User: The target is a bacterial GIY-YIG domain-containing protein.

Target sequence: MADFAERGVGAKTLLKRYGRTKDFSGCYVLVEKGKPIYVGISRTVFQRLARHVKGTSHFDATLAYRMSESSMNTPMTRAERMADDEFGKLFAGKKKDLATLGVAYVEIETALELHVFEPYCAMMLDTCEWNTFRTH

Starting minibinder sequence: SDARFEYFRDLFRAVGVSPVSAVAAFALAARASGDPDPINSPIGDFLVDLYGLSRDELRRRYEEGAKRVQ

Predicted structure:
Amino acid sequence: MADFAERGVGAKTLLKRYGRTKDFSGCYVLVEKGKPIYVGISRTVFQRLARHVKGTSHFDATLAYRMSESSMNTPMTRAERMADDEFGKLFAGKKKDLATLGVAYVEIETALELHVFEPYCAMMLDTCEWNTFRTH
Amino acid sequence: SDARFEYFRDLFRAVGVSPVSAVAAFALAARASGDPDPINSPIGDFLVDLYGLSRDELRRRYEEGAKRVQ
């Protein structure tokens, strides 16, 4: 993930560094010290990974937002959180933490299969803390 | 949990998920978790049953899918 956090380096440049001419549809797993913690899907995997660590909105950096929300444990609306100075510091810190994670991904060309694979991989890896389909 | 596997079996059949794609996602998960013997895992059992594969055939497909994981 560190490459995706590099300032002044966009997804296009990273794709070239990894021997690709264009972004791709796929499934990815974020890994913390050998433990998978999050599964995601995207039609543009490299752009999505960059947005996780560089995004300024809750929509783009969704995982950092959710981690900050959980850490603060204060009832607020989304708009209140994005305007709050303490939350803003947490959010920036969580994006930096995500930049230290490992990542693995695989290309999946079919859109319908891709949408099935997020919960499928999350079930296999037991990443329910940060994925949306907790069953406990 | 048998209920979750039954759900995914029905979902995979309804969508028409190919064995190539299902095994590729499985290889991603096995790589990310460091599973030493994914072929004989509960997910391996699910794929064998869903697609009517032998263990040797699952292993061959797994090896191909694992080459796609980065």
């Amino acid at each position: 993930m560190a490459d995706f956090a590099e300032r002044g380096v966009g997804a296009k440049t990273l794709l070239k560094r990894y021997g690709r001419t264009k972004d791709f549809s796929g499934c990815y797993v974020l890994v913390e010290k050998g433990k998978p913690i999050y599964v995601g899907i995207s039609r543009t995997v490299f752009q999505r990974l960059a947005r996780h660590v560089k995004g300024t909105s809750h929509f783009d950096a969704t995982l950092a937002y959710r981690m900050s929300e959980s850490s603060m444990n204060t009832p607020m609306t989304r708009a209140e959180r994005m305007a709050d100075d303490e939350f803003g510091k947490l959010f920036a810190g969580k994006k930096k933490d995500l930049a230290t994670l490992g990542v693995a991904y695989v290309e999946i060309e079919t859109a319908l299969e891709l949408h099935v694979f997020e919960p499928y991989c999350a079930m296999m890896l037991d990443t329910c803390e940060w994925n949306t389909f907790r069953t406990h | 949990s048998d209920a979750r596997f039954e759900y995914f079996r029905d979902l995979f059949r309804a969508v028409g998920v190919s064995p190539v794609s299902a095994v590729a996602a499985f290889a991603l998960a096995a790589r990310a978790s460091g599973d030493p013997d994914p072929i004989n895992s509960p997910i391996g059992d699910f794929l064998v049953d869903l697609y009517g594969l032998s263990r040797d055939e699952l292993r061959r497909r797994y090896e191909e899918g694992a080459k796609r994981v980065q």

Advisor: All the structures and binding outcomes discussed here come from computation, not from measurement.

User: The binder's Ala25, in helix 2, rests against the target's Phe117 and Tyr120. What does A25V do?

Advisor: The mutant is predicted to bind more tightly and becomes the reference. Val25 keeps both aromatic contacts and also reaches the target's Ile108 and Cys121, although the binder's Ser18 loses a hydrogen bond to target Glu113. The two extra methyl groups probably fill hydrophobic space that alanine leaves empty.

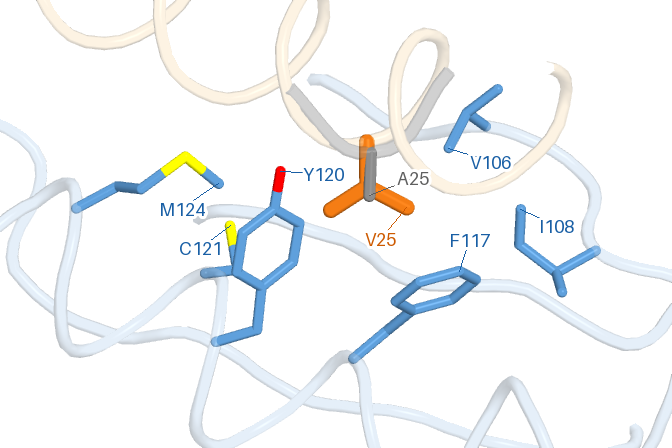
A25V beside Ile108, Phe117, Tyr120 and Cys121, with the old side chain gray, the new one orange and target residues blue. Each close-up shows one of several predicted models, with close polar atoms joined by dashes; some don't hold up in repeat predictions, and the text doesn't count them.

User: Next door, the binder's Ala24 only grazes the target's Val106. How about A24L?

Advisor: Computed binding is about the same, so the reference stays. Leu24 packs against Val106, but the binder's Val25 loses target Ile108, and its Arg68 loses a hydrogen bond to the backbone of target Glu107. The gain and losses may cancel.

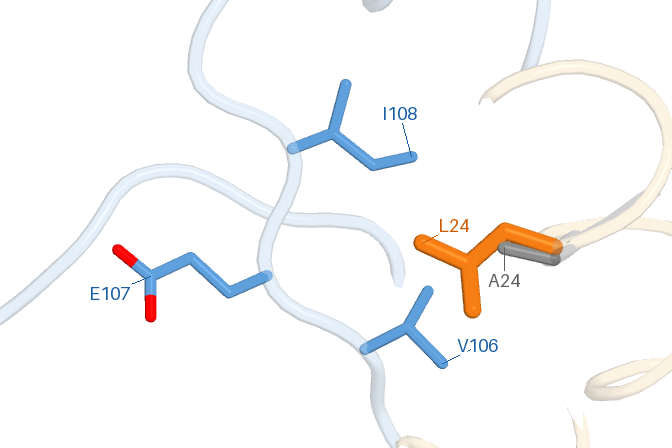
A24L near the target's Val106, Glu107 and Ile108.

User: The binder's Phe12, in helix 1, touches the target's Val116, Phe117 and Tyr120. Its Leu28, in helix 2, lies on the target's strand residues Cys27, Val29, Ala104, Tyr105 and Val106. What happens with F12Y/L28S?

Advisor: Computed binding drops sharply, and the mutant is set aside. No reliable bound arrangement emerges, so new contacts cannot be described. Both mutations put a hydroxyl into hydrophobic surroundings, and serine also gives up most of leucine's bulk, but this pair alone cannot apportion the loss.

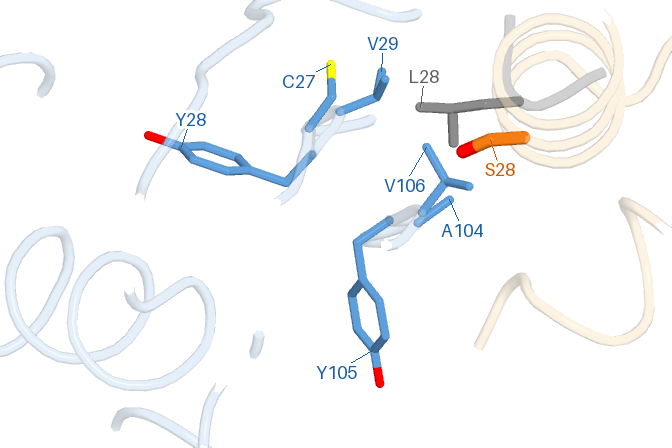
L28S with the target's Cys27, Val29, Ala104, Tyr105 and Val106.

User: The binder's Ala32, in helix 2, touches target Val29. Its terminal Gln70 hydrogen-bonds to target Arg20 and lies against target Tyr105, pairing backbone to backbone. And A32S/Q70E?

Advisor: This mutant is predicted to bind more weakly and is not kept. Ser32 still touches Val29, while Glu70 keeps the Tyr105 contacts, adds a hydrogen bond there and forms a salt bridge with Arg20. Burying serine's hydroxyl may cost more than a salt bridge at the chain's end repays, though neither mutation is isolated.

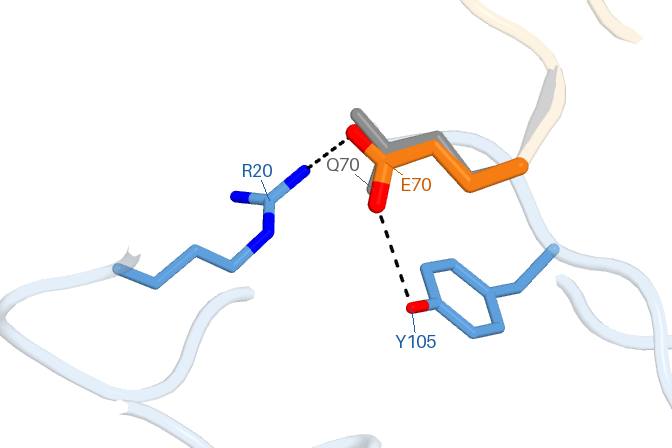
Q70E beside the target's Arg20 and Tyr105.

User: What about F12Y alone, where the binder's phenylalanine meets the target's Val116, Phe117 and Tyr120?

Advisor: Computed binding goes down, so Phe12 stays. The model again cannot place the binder with confidence. The site may lack room or a partner for the hydroxyl. The larger loss with F12Y/L28S suggests that L28S does harm of its own.

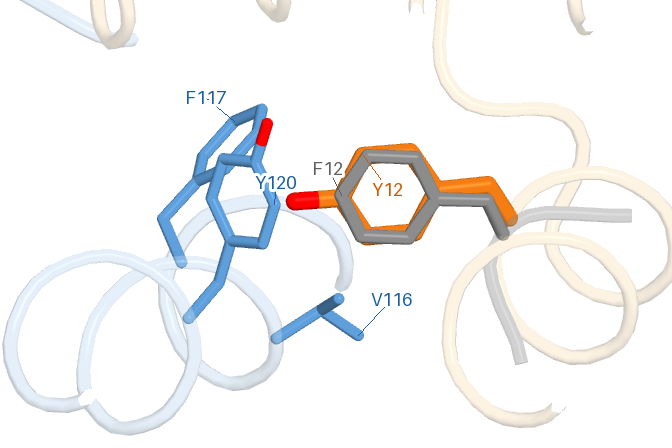
F12Y with the target's Val116, Phe117 and Tyr120.

User: The binder's Val25 contacts the target's Ile108, Phe117, Tyr120 and Cys121, while its Phe46, in helix 3, brushes Tyr120. What comes of V25G/F46Y?

Advisor: It is predicted to bind far more weakly and is discarded. The position of the bound mutant is uncertain. Glycine removes the side chain that helped in A25V and tends to destabilize helices, making it a likely cause, but F46Y may contribute.

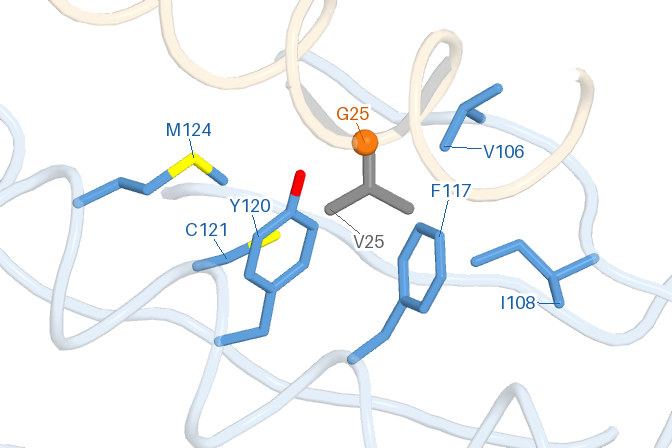
V25G with the target's Ile108, Phe117, Tyr120 and Cys121.

User: How does F12I fare, replacing the binder's ring against the target's Val116, Phe117 and Tyr120?

Advisor: Predicted binding weakens, and the reference is unchanged. Ile12 loses Phe117 and only skims Val116 and Tyr120, although the binder's Val17 gains contact with Val116. Taken with F12Y, this suggests the site suits a flat, fully nonpolar ring.

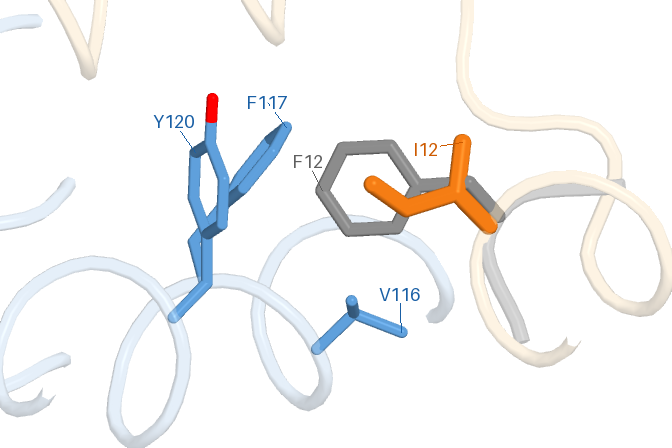
F12I near the target's Val116, Phe117 and Tyr120.

User: The binder's Val15, in helix 1, sits on the target's Leu112 and Val116. What does V15M do?

Advisor: Computed binding hardly moves, so valine stays. Met15 holds on to Val116 but not Leu112. This position seems to tolerate a longer hydrophobic side chain without profiting from it.

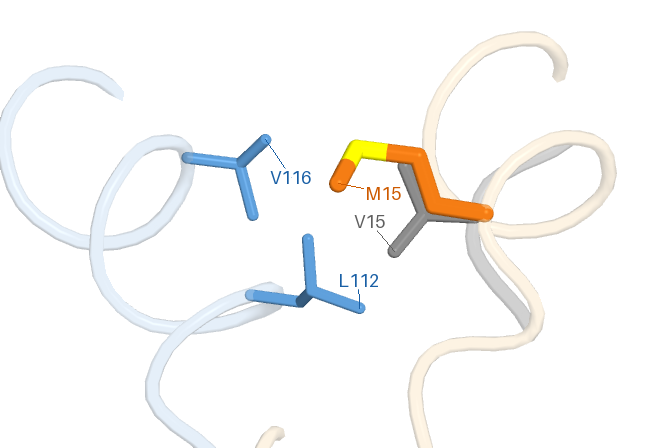
V15M beside the target's Leu112 and Val116.

User: The binder's Leu47, in helix 3, lightly touches target Tyr120, and its Arg68, in helix 4, hydrogen-bonds to the backbone of target Glu107. What about L47V/R68Y?

Advisor: The mutant is predicted to bind about as well as the reference, which it does not replace. Val47 has no consistent target contact, and Tyr68 only brushes the target's Tyr105, Val106 and Glu107. The binder's Val25 also loses the target's Ile108, Tyr120 and Cys121. The contacts do not explain why these losses cost so little.

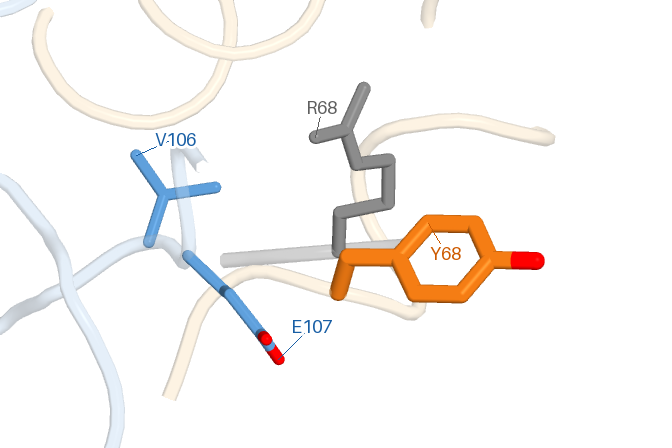
R68Y near the target's Val106 and Glu107.

User: In the binder's tail, Val69 sits in light contact with the target's Ala104, Tyr105 and Val106. And V69I?

Advisor: Computed binding goes down, and the mutation is dropped. Ile69 grazes just Ala104 and Tyr105. The larger side chain may seat the tail less well, though such faint contacts offer little explanation.

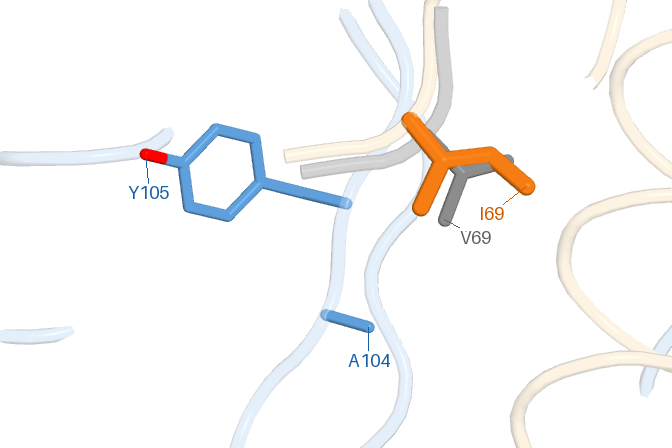
V69I beside the target's Ala104 and Tyr105.

User: The binder's Ala29, in helix 2, touches the target's Met124 and Leu125. What happens with A29R?

Advisor: The mutant is predicted to bind more weakly and is not carried forward. It has no dependable bound pose. Arginine probably brings a charge into a hydrophobic patch that cannot compensate for it.

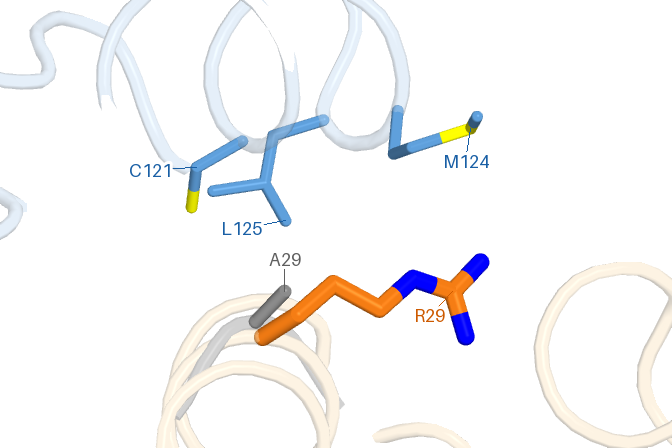
A29R with the target's Cys121, Met124 and Leu125.

User: And A29I, at that same alanine facing the target's Met124 and Leu125?

Advisor: Computed binding rises greatly, making this the new reference. Ile29 keeps both contacts and adds the target's Tyr120 and Cys121. Meanwhile the binder's Phe5 shifts from target Met123 to Met124, and its Val25 gives up Cys121. There appears to be spare room here that rewards nonpolar bulk.

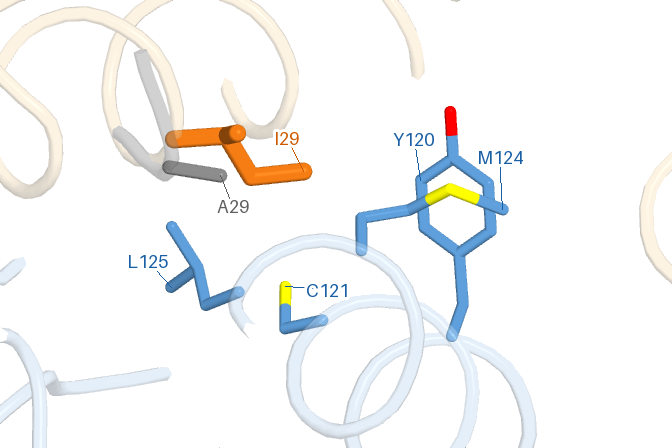
A29I among the target's Tyr120, Cys121, Met124 and Leu125.

User: In this reference, the binder's Phe5, in helix 1, rests on target Met124, and its Val69 on target Val106. How does F5Q/V69P do?

Advisor: Weaker binding is predicted, so the reference holds. Gln5 barely reaches Met124, and Pro69 makes no lasting target contact. The binder's Gln70 loses its backbone bond to target Tyr105, and its Val25 loses target Ile108 and Tyr120, though its Arg31 gains target Ala104. Proline may distort the tail and glutamine may cover methionine poorly, but their effects cannot be separated.

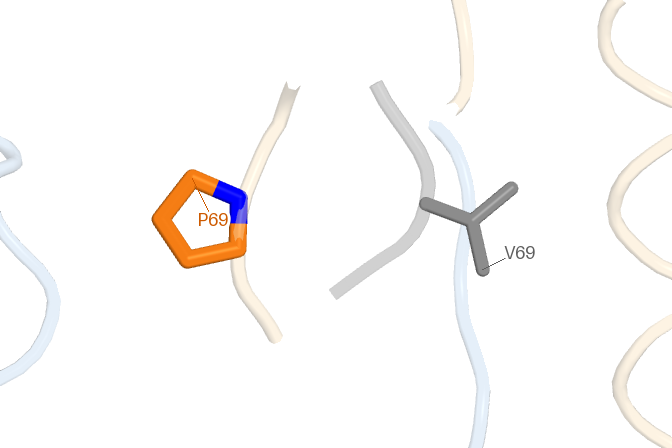
V69P, with the old binder laid onto the new pose and no target residue close enough to be drawn.

User: The binder's Val17, in the loop between helices 1 and 2, packs against the target's Glu113 and Phe117. What does V17Q do?

Advisor: Computed binding falls steeply, and valine is retained. Gln17 hydrogen-bonds to Glu113 and still touches Phe117, and the binder's Phe8 and Ala22 gain target Met124 and Phe117, respectively. However, the binder's Leu11 and Val15 both leave target Val116, and Val15 leaves target Leu112 too. Valine probably holds this hydrophobic corner together in a way a hydrogen bond cannot.

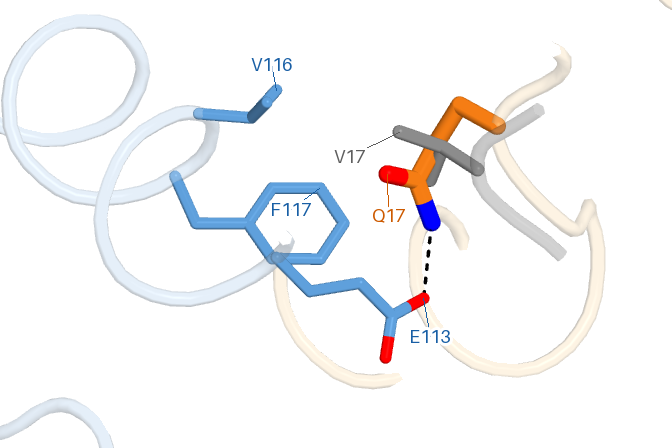
V17Q beside the target's Glu113, Val116 and Phe117.

User: The binder's Phe8, in helix 1, covers the target's Pro119, Tyr120 and Met123. What about F8L?

Advisor: The mutant is predicted to bind much more weakly and is dropped. Leu8 keeps Tyr120 and Met123 but misses Pro119, and the binder's Phe46 loses Tyr120. New contacts from the binder's Tyr7, Val17 and Ser18, to target Met123, Val116 and Glu113 respectively, do not make up for it. The broad ring seems necessary to span this patch.

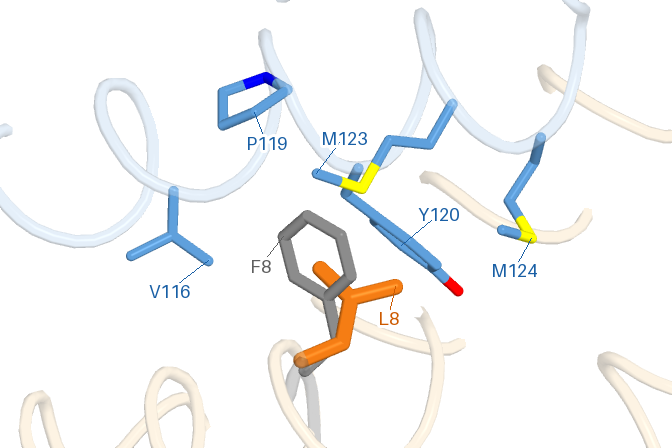
F8L with the target's Pro119, Tyr120 and Met123.

User: The binder's loop residue Gly16 just brushes target Glu113, and its Ile29 contacts the target's Tyr120, Cys121, Met124 and Leu125. What comes of G16D/I29M?

Advisor: It is predicted to bind more tightly and takes over as the reference. Asp16 still only brushes Glu113, and Met29 touches the same residues as isoleucine, so the contacts do not explain the gain. Flexible methionine might fit better, or aspartate might steady the loop, but neither can be credited alone.

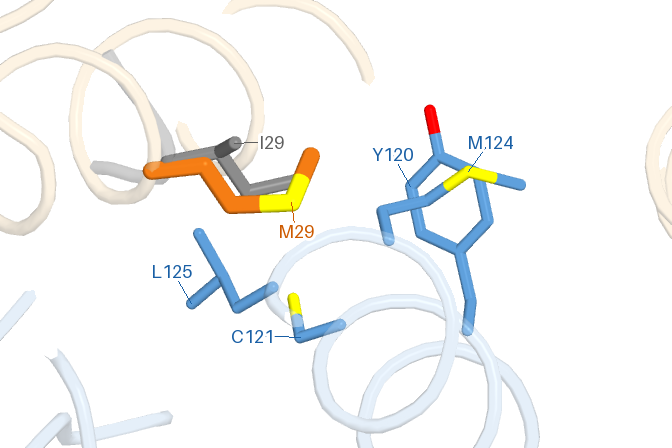
I29M among the target's Tyr120, Cys121, Met124 and Leu125.

User: The binder's Phe8 lies across the target's Pro119, Tyr120 and Met123, and its Ser33, in helix 2, skims the target's Gly34, Pro36 and Leu125. And F8E/S33R?

Advisor: Computed binding goes down a long way, so neither mutation is kept. Arg33 packs against Pro36 and Leu125, while Glu8 retains Tyr120 and Met123 but loses Pro119, as leucine did. Trading the ring for a charge is a plausible cause, though S33R's share is unknown.

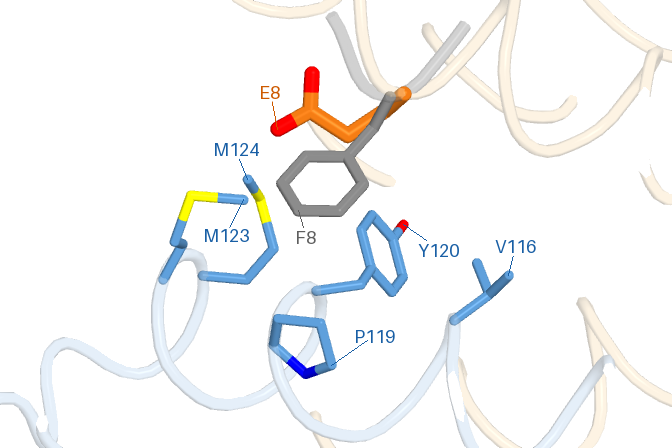
F8E with the target's Pro119, Tyr120 and Met123.

User: The binder's Ala32 touches only target Val29. What does A32I do?

Advisor: The mutant is predicted to bind more weakly, and alanine stays. Ile32 reaches the target's Val29, Val31, Pro36, Ala104 and Leu125, but the binder's Leu28 loses target Cys27, and its Arg4 loses a hydrogen bond to the backbone of target Met123. The added bulk may lever the binder out of its best position.

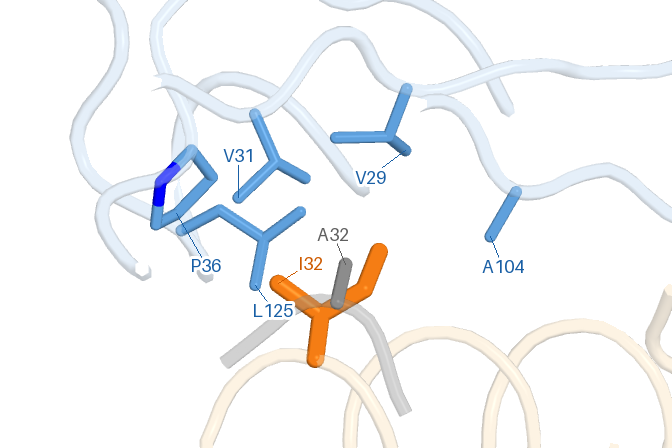
A32I with the target's Val29, Val31, Pro36, Ala104 and Leu125.

User: Which design comes out best, and what does this target want from a binder?

Advisor: The best carries G16D/A25V/A29M. It is predicted to bind far more tightly than the starting design, with a confidently modelled interface.

Final sequence: SDARFEYFRDLFRAVDVSPVSAVAVFALMARASGDPDPINSPIGDFLVDLYGLSRDELRRRYEEGAKRVQ

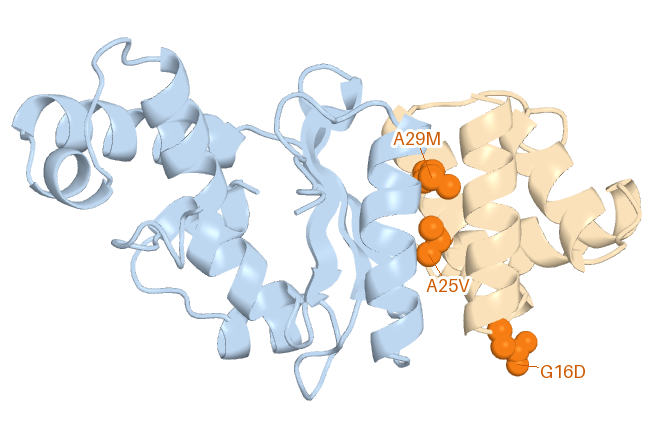
The final complex, with the target pale blue, the binder pale orange and the side chains that differ from the start as orange spheres.

The predictions favor close hydrophobic packing along the target's helix from Leu112 to Leu125 and on the neighboring strands. On the binder, that means phenylalanine at 8 and 12, flanking target Tyr120, and valine at 17 against target Phe117. Helix 2 does best with valine at 25 and isoleucine or methionine at 29, the latter seen only with Asp16. It also keeps Leu28 on the strands and a small alanine at 32. In the tail, the predictions favor Val69, next to Gln70's backbone pairing with target Tyr105. Binder positions 15 and 24 accept larger nonpolar residues without a computed gain.

The predictions argue against smaller side chains at 8 or 12, polar or charged groups at 12, 17 or 29, and extra bulk at 32 or 69. They give little reason to pursue a new hydrogen bond, salt bridge or wider contact that compromises the existing hydrophobic fit.